# Side chain by side chain: a minibinder for ribosome-binding factor A

The target is ribosome-binding factor A from an unclassified Elusimicrobiota bacterium, and the starting design is a 76-residue minibinder. None of these binders has been made or tested, so all structures and binding effects are predictions.

Target sequence: MSELRAVRISDILRKKIFEIFTRYLRDDMGFTTITEIKLTPDMRCATVFYSVLGTEEDKKKTSKVLYEARPFINSQIGRTLHIKFPPVVRFEYDDTPERATKVLELLNQIEEEKLEHTPELPEEPRRNKKRSKKSKK

Starting design: MSEEIRKVRILAAVLVYRAMKKYGVKSAFLELLVDSDGNYYFGFREKGDDEEAKRKLSREIRRIKRAAEREIKRLQ

Predicted complex (target, then binder):
Amino acid sequence: MSELRAVRISDILRKKIFEIFTRYLRDDMGFTTITEIKLTPDMRCATVFYSVLGTEEDKKKTSKVLYEARPFINSQIGRTLHIKFPPVVRFEYDDTPERATKVLELLNQIEEEKLEHTPELPEEPRRNKKRSKKSKK
Amino acid sequence: MSEEIRKVRILAAVLVYRAMKKYGVKSAFLELLVDSDGNYYFGFREKGDDEEAKRKLSREIRRIKRAAEREIKRLQ
């Protein structure tokens, strides 16, 4: 099967997984995002990389929901992909967004230190907009 | 999907999570999808009964979506 067909199947798979997550999965998941979907060259296995931002309990709840949902997910994918051997979905945790959150928190601390040495407020237009409307009256 | 676009998607997800915490709105899911044609799809699920907080979050999320769309378009 060509690389163009694999790309098209991957796009369909991504859209279907998105639909399933937004419409069908239980609400007792933590904040979950899909960071990547890798399809094997034979298109028999799709690994869905996901991350959970939040507590360890959020991660455990999400893992349980995904594990329990695998038969439903695989059934929905089989209905959408009209091929003889649709991929079986696996989930793999990806901590990249957690690491990015920690980096952003550090950068915010550095920026807050710079703001303390240069106390200007032009970066808060919403407050200035409200006060400006009030003062014009 | 390029590695740069993947980084933009991850950053957008982190920014949505921070906005969710800022306004106290729980959200179960966010997906950022860029297909092979470069079309950008964005979706999330909000939970809770505080409609004003959800409105504030939705406004912030729209800003994050637009910024991500601009950066993805630039990278293409």

The binder meets the target with a helix and two strands. On its first helix, V16, Y17 and M20 gather around target F31, I10 and V14 lean on the target helix around P97, and R6 forms salt bridges with target E36 and D94.

On the binder's first strand, L30 pairs backbone to backbone with target T32, while F29 rests against target F18, F21, T22 and T32. Farther along, E31 touches target F18 and I34, and L33 lies across target R14 and K15. From the second strand, R45 and K47 reach target D27. All substitutions below are in the binder.

## Trial 1: M20->W and F29->P

With M20->W and F29->P, predicted affinity decreases. The variant cannot be placed reliably on the target, so its contacts are unknown. Tryptophan may be too bulky beside target F31, and proline, which lacks a backbone NH, may distort the first strand. The starting design remains the current lead.

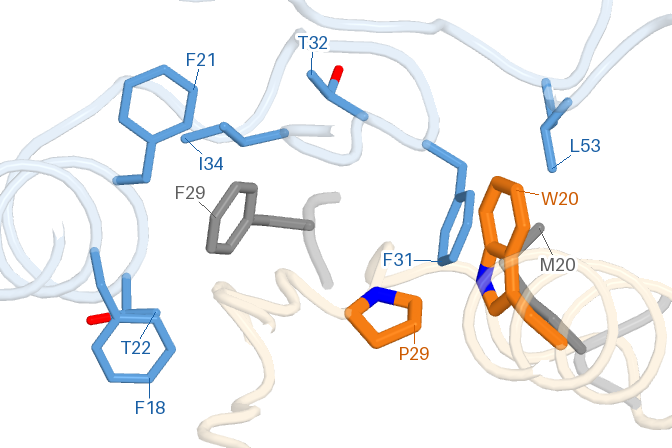
F29->P and M20->W laid onto the earlier design's pose, with old side chains gray, new ones orange, and target residues including F18, F21 and F31 blue. In every panel, a dashed line is a polar contact in that particular model; the discussion ignores those that don't recur across predictions.

## Trial 2: R18->F and E31->T

Combining R18->F with E31->T brings a predicted gain, and this variant becomes the current lead. On the binder's helix, arginine only grazes target L104 and N108, whereas phenylalanine settles against target T101, L104 and E105. Binder K21 also gains a salt bridge with target E105. On the strand, threonine keeps the contact with target F18 but loses I34. Better helix packing is a plausible cause, though neither substitution is tried alone.

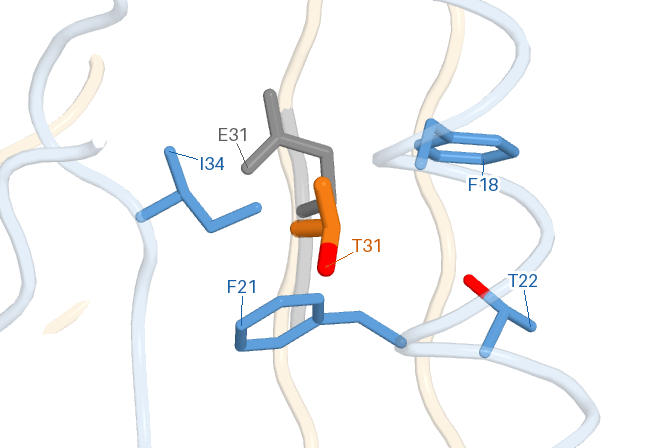
E31->T beside target F18, F21, T22 and I34.

## Trial 3: T31->E and E46->V

Predicted affinity rises with T31->E and E46->V, and both are carried forward. The restored glutamate forms a salt bridge with target R14 and a hydrogen bond to the backbone of target I34, neither of which the shorter threonine makes. Position 46, on the binder's second strand, has no consistent target contact before or after. The contacts point to glutamate, although valine could act through the binder's fold.

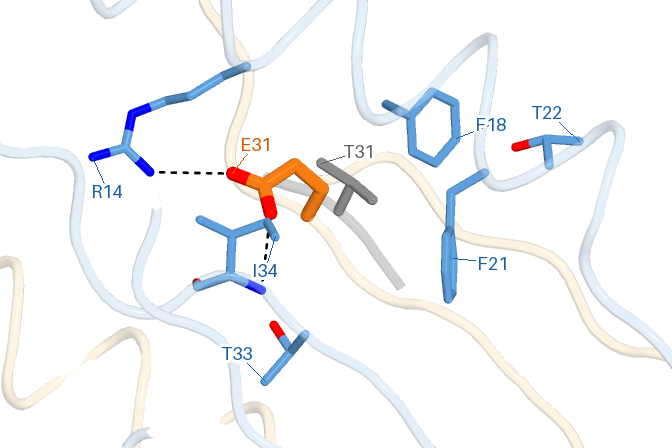
T31->E near target R14, F18 and I34.

## Trial 4: R9->Y and K47->M

The pair R9->Y and K47->M is predicted to be advantageous and joins the current lead. Arginine on the binder's helix puts a positive charge near target R14. Tyrosine removes that likely repulsion, keeps a hydrogen bond to the backbone of target I34 and adds one to T33. Methionine touches target L25 and D27, as lysine does. Binder L30 also gains a backbone pairing with target I34, suggesting a better seated strand.

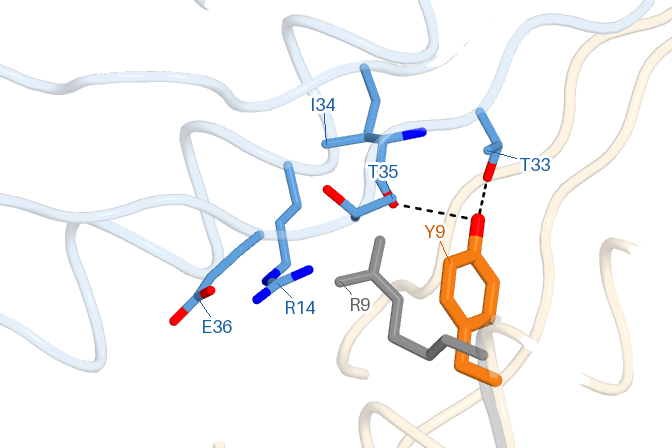
R9->Y with target R14, T33, I34 and T35.

## Trial 5: F29->Y and E31->M

Together, F29->Y and E31->M are predicted to be tolerated, with little change, so the current lead stays. Tyrosine gives up packing against target F18 and I34 but hydrogen-bonds to the target backbone at F21 and L25. Methionine covers target F18, F21 and I34 while losing glutamate's contact with R14. The two strand substitutions may compensate for each other on this largely hydrophobic patch.

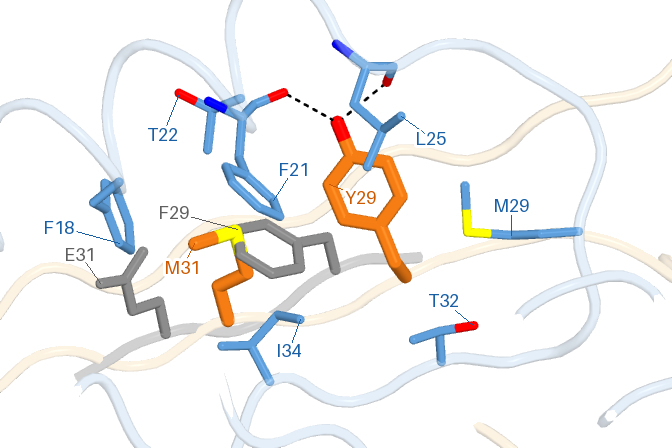
F29->Y and E31->M among target F18, F21, L25 and I34.

## Trial 6: Y9->L and E31->K

Predicted affinity falls sharply with Y9->L and E31->K. Leucine cannot make tyrosine's hydrogen bonds to target T33 and I34, and it finds no lasting contact. Lysine retains only target F18, and the whole binder shifts. Placing a positive charge where glutamate lies against target R14 probably adds to the cost.

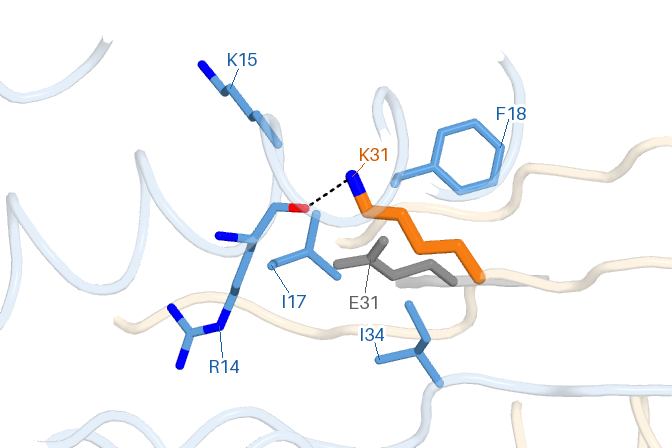
E31->K near target R14, K15, F18 and I34.

## Trial 7: L11->V and S27->H

Introducing L11->V and S27->H is expected to hurt. Serine, at the start of the binder's first strand, hydrogen-bonds to the target loop backbone at R26 and M29. Histidine loses both bonds and touches only target D27, which suggests that a small polar group fits better here. On the helix, valine gives up only a marginal contact with target L104.

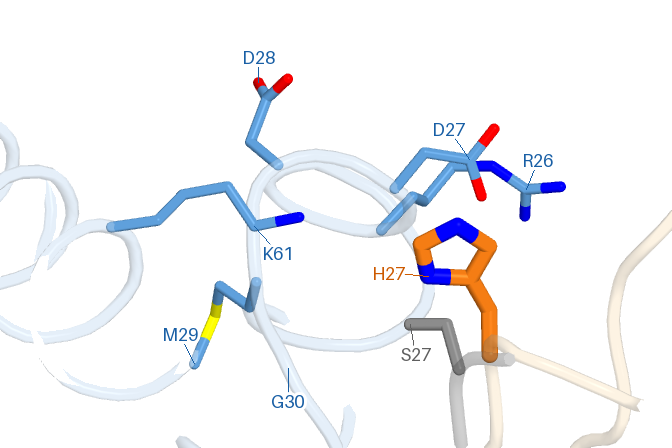
S27->H beside the target loop from R26 to G30.

## Trial 8: A13->L and D49->G

A predicted loss follows A13->L and D49->G. Alanine on the binder's helix sits against target F31, while the larger leucine meets target T33 and P97 instead. Glycine removes a negative charge near target D27, which looks helpful, but neighboring binder G48 loses its backbone hydrogen bond to that residue. Extra bulk or a looser loop could outweigh the relief.

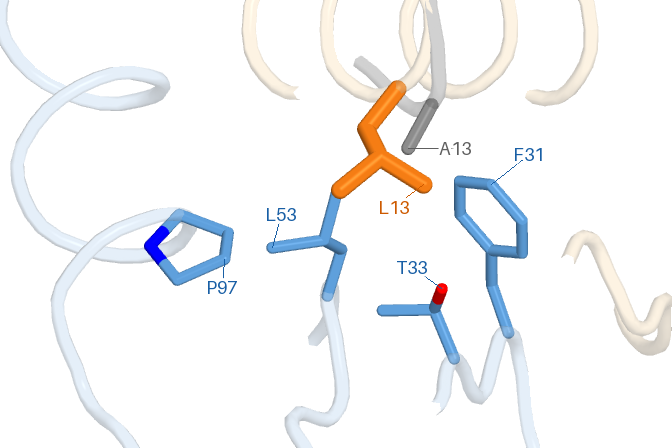
A13->L with target F31, T33, L53 and P97.

## Trial 9: F29->Q and M47->K

With F29->Q and M47->K, predicted affinity decreases steeply. Glutamine still touches target F18 and F21 but loses the ring's contacts with L25, T32 and I34. Lysine also lets go of target L25. Both new side chains hydrogen-bond to target T22, yet these bonds appear to be poor payment for the lost hydrophobic packing.

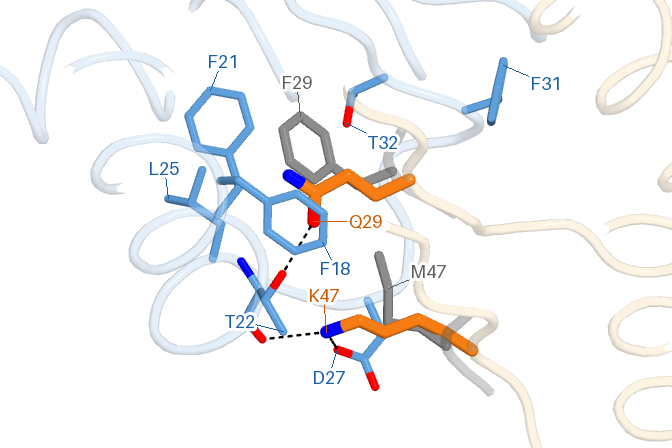
F29->Q and M47->K near target F18, F21, T22, L25 and D27.

## Trial 10: A13->Q and L30->F

The combination of A13->Q and L30->F is predicted to be damaging. Glutamine contacts target T33 in place of F31. Phenylalanine still meets target F31, but the backbone hydrogen bonds from binder position 30 to target T32, T33 and I34 disappear. A larger side chain can cost backbone bonds, here perhaps by holding the strands apart.

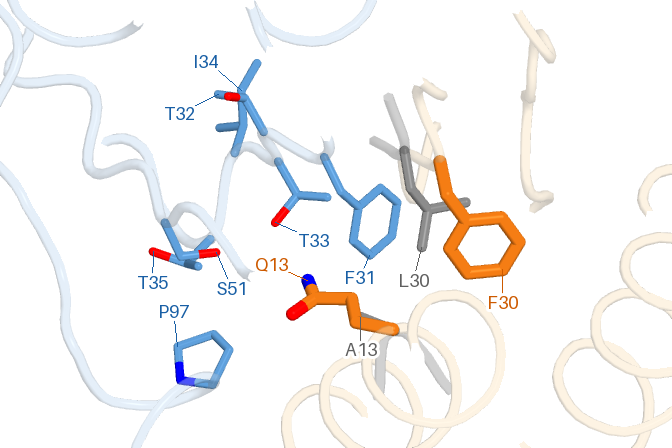
A13->Q and L30->F along the target strand from F31 to T35.

## Trial 11: M20->A and L30->F

Pairing M20->A with L30->F produces a large predicted loss. Phenylalanine again forfeits the backbone bonds, and now only brushes target F31, T32 and T33. Alanine still reaches target F31, though with much less surface to offer than methionine. The repeated loss of pairing casts suspicion on L30->F without isolating it.

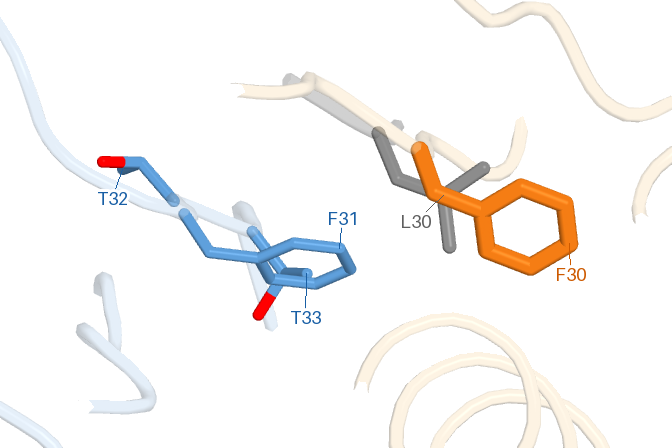
L30->F opposite target F31, T32 and T33.

## Trial 12: M20->H and L33->E

Making M20->H and L33->E is expected to hurt badly. Leucine on the binder's first strand lies against target R14, K15 and F18, whereas glutamate holds no stable contact despite those positive charges. Arginine and lysine have long hydrocarbon stems, which may explain why leucine suits this spot. Histidine keeps touching target F31 but is more polar than methionine.

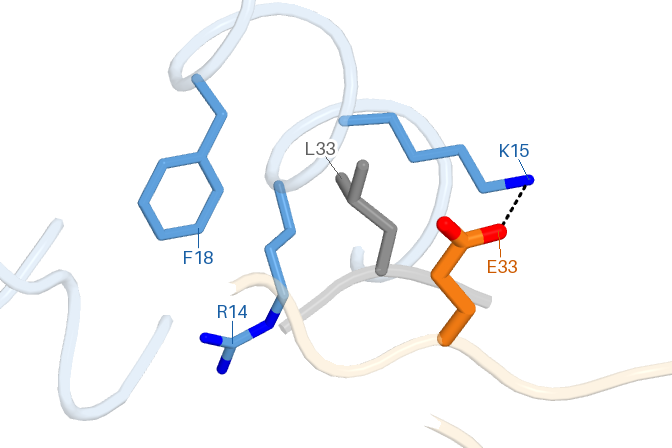
L33->E beside target R14, K15 and F18.

## Trial 13: F29->N and V34->P

Predicted affinity falls far below that of the current lead with F29->N and V34->P. The small, polar asparagine reaches only target F18 and T22, abandoning most of the ring's contacts. Proline keeps valine's contact with target D11 and adds K15, but it may strain the binder's strand.

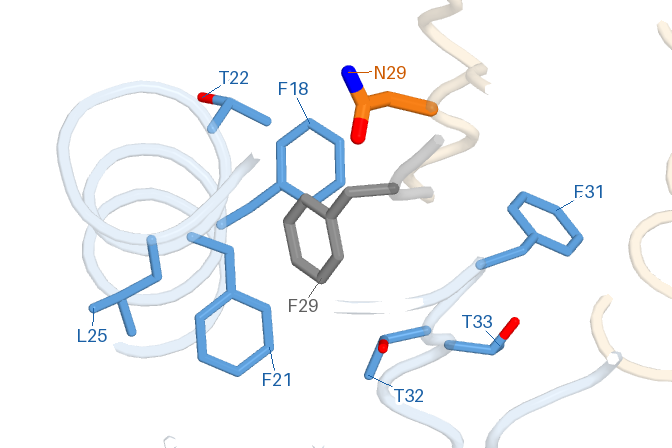
F29->N with target F18, F21, T22 and L25.

## Trial 14: F29->L and L32->Y

The substitutions F29->L and L32->Y are predicted to be severely damaging. Leucine preserves most of phenylalanine's partners, exchanging target L25 for T22. With tyrosine, binder position 32 loses its backbone hydrogen bond to target R14 and only skims I34 and T35. Binder L30 also loses its bond to target T33. A disturbed strand is possible, but these modest changes do not fully explain so large a loss.

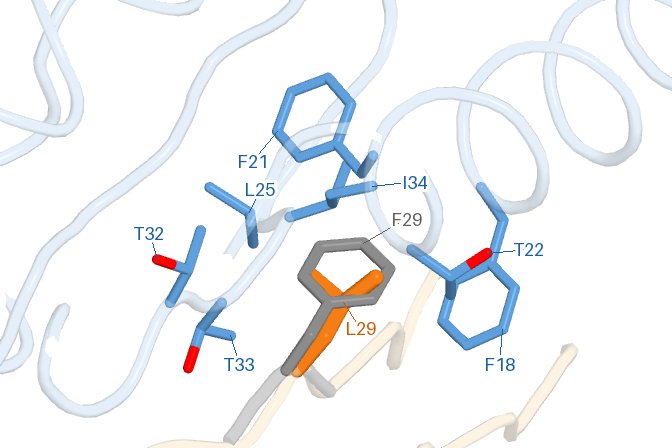
F29->L among target F18, F21, T22, L25 and I34.

## Trial 15: M20->R and R45->E

A large predicted loss accompanies M20->R and R45->E. Arginine scarcely reaches target F31, and binder A13 loses its contact with that ring too, so the hydrophobic cluster seems to loosen. On the second strand, glutamate touches target T22 just as arginine does, leaving the effect of that charge reversal unclear.

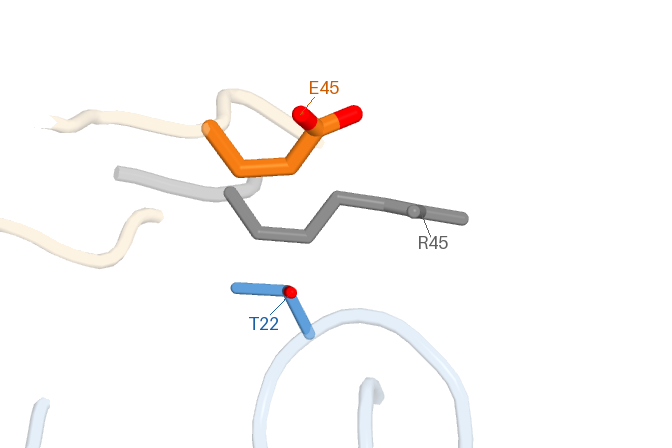
R45->E next to target T22.

## Trial 16: L11->R and V14->Y

Predicted affinity decreases with L11->R and V14->Y, both on the binder's helix. Arginine finds no steady partner. Tyrosine keeps valine's contacts with target T101 and L104 and adds E105, but binder I10 loses target T96 and binder Y17 loses target G54. The larger ring may nudge the helix out of place.

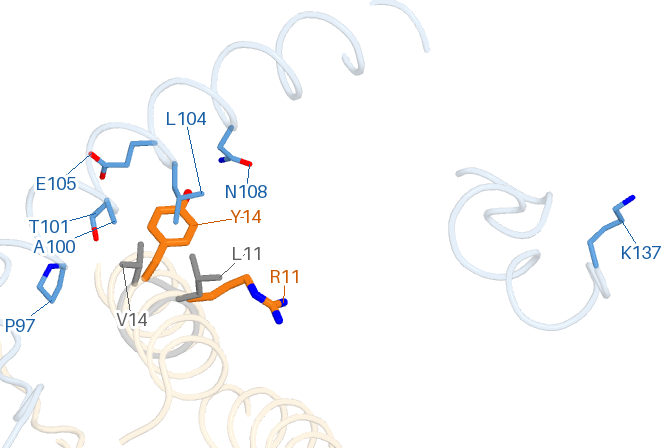
V14->Y and L11->R facing target P97, T101, L104 and E105.

## The best design

The lead from trial 4 ranks best overall. It carries R9->Y, R18->F, E46->V and K47->M, with E31 back as it began. Its predicted affinity is far above that of the start, and its interface is modelled with confidence.

Final design: MSEEIRKVYILAAVLVYFAMKKYGVKSAFLELLVDSDGNYYFGFRVMGDDEEAKRKLSREIRRIKRAAEREIKRLQ

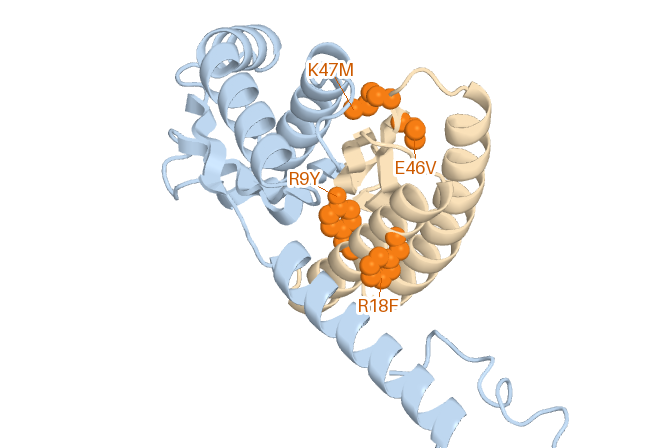
The whole final complex, with the target pale blue, the binder pale orange and side chains that differ from the start as orange spheres.

## What this target wants from a binder

Because the substitutions come in pairs, preferences at single positions are inferences. The predictions favor a binder strand whose backbone pairs with target G30, T32 and I34 through A28 and L30. Along it, they favor a small hydrogen-bonding residue at 27, an aromatic ring at 29 for the patch around target F21 and L25, and leucines at 32 and 33. Glutamate suits binder position 31, with methionine tolerated alongside Y29.

On the binder's helix, the predictions favor a small A13 and a flexible, hydrophobic M20 around target F31, a compact V14 and an aromatic F18 against target T101 and L104, and a neutral hydrogen-bonding tyrosine at 9.

They disfavor positive charge near target R14, polar amides at binder position 29, charged residues at 20 or 33, added bulk at 13, 14, 27, 30 or 32, and proline in the pairing strand.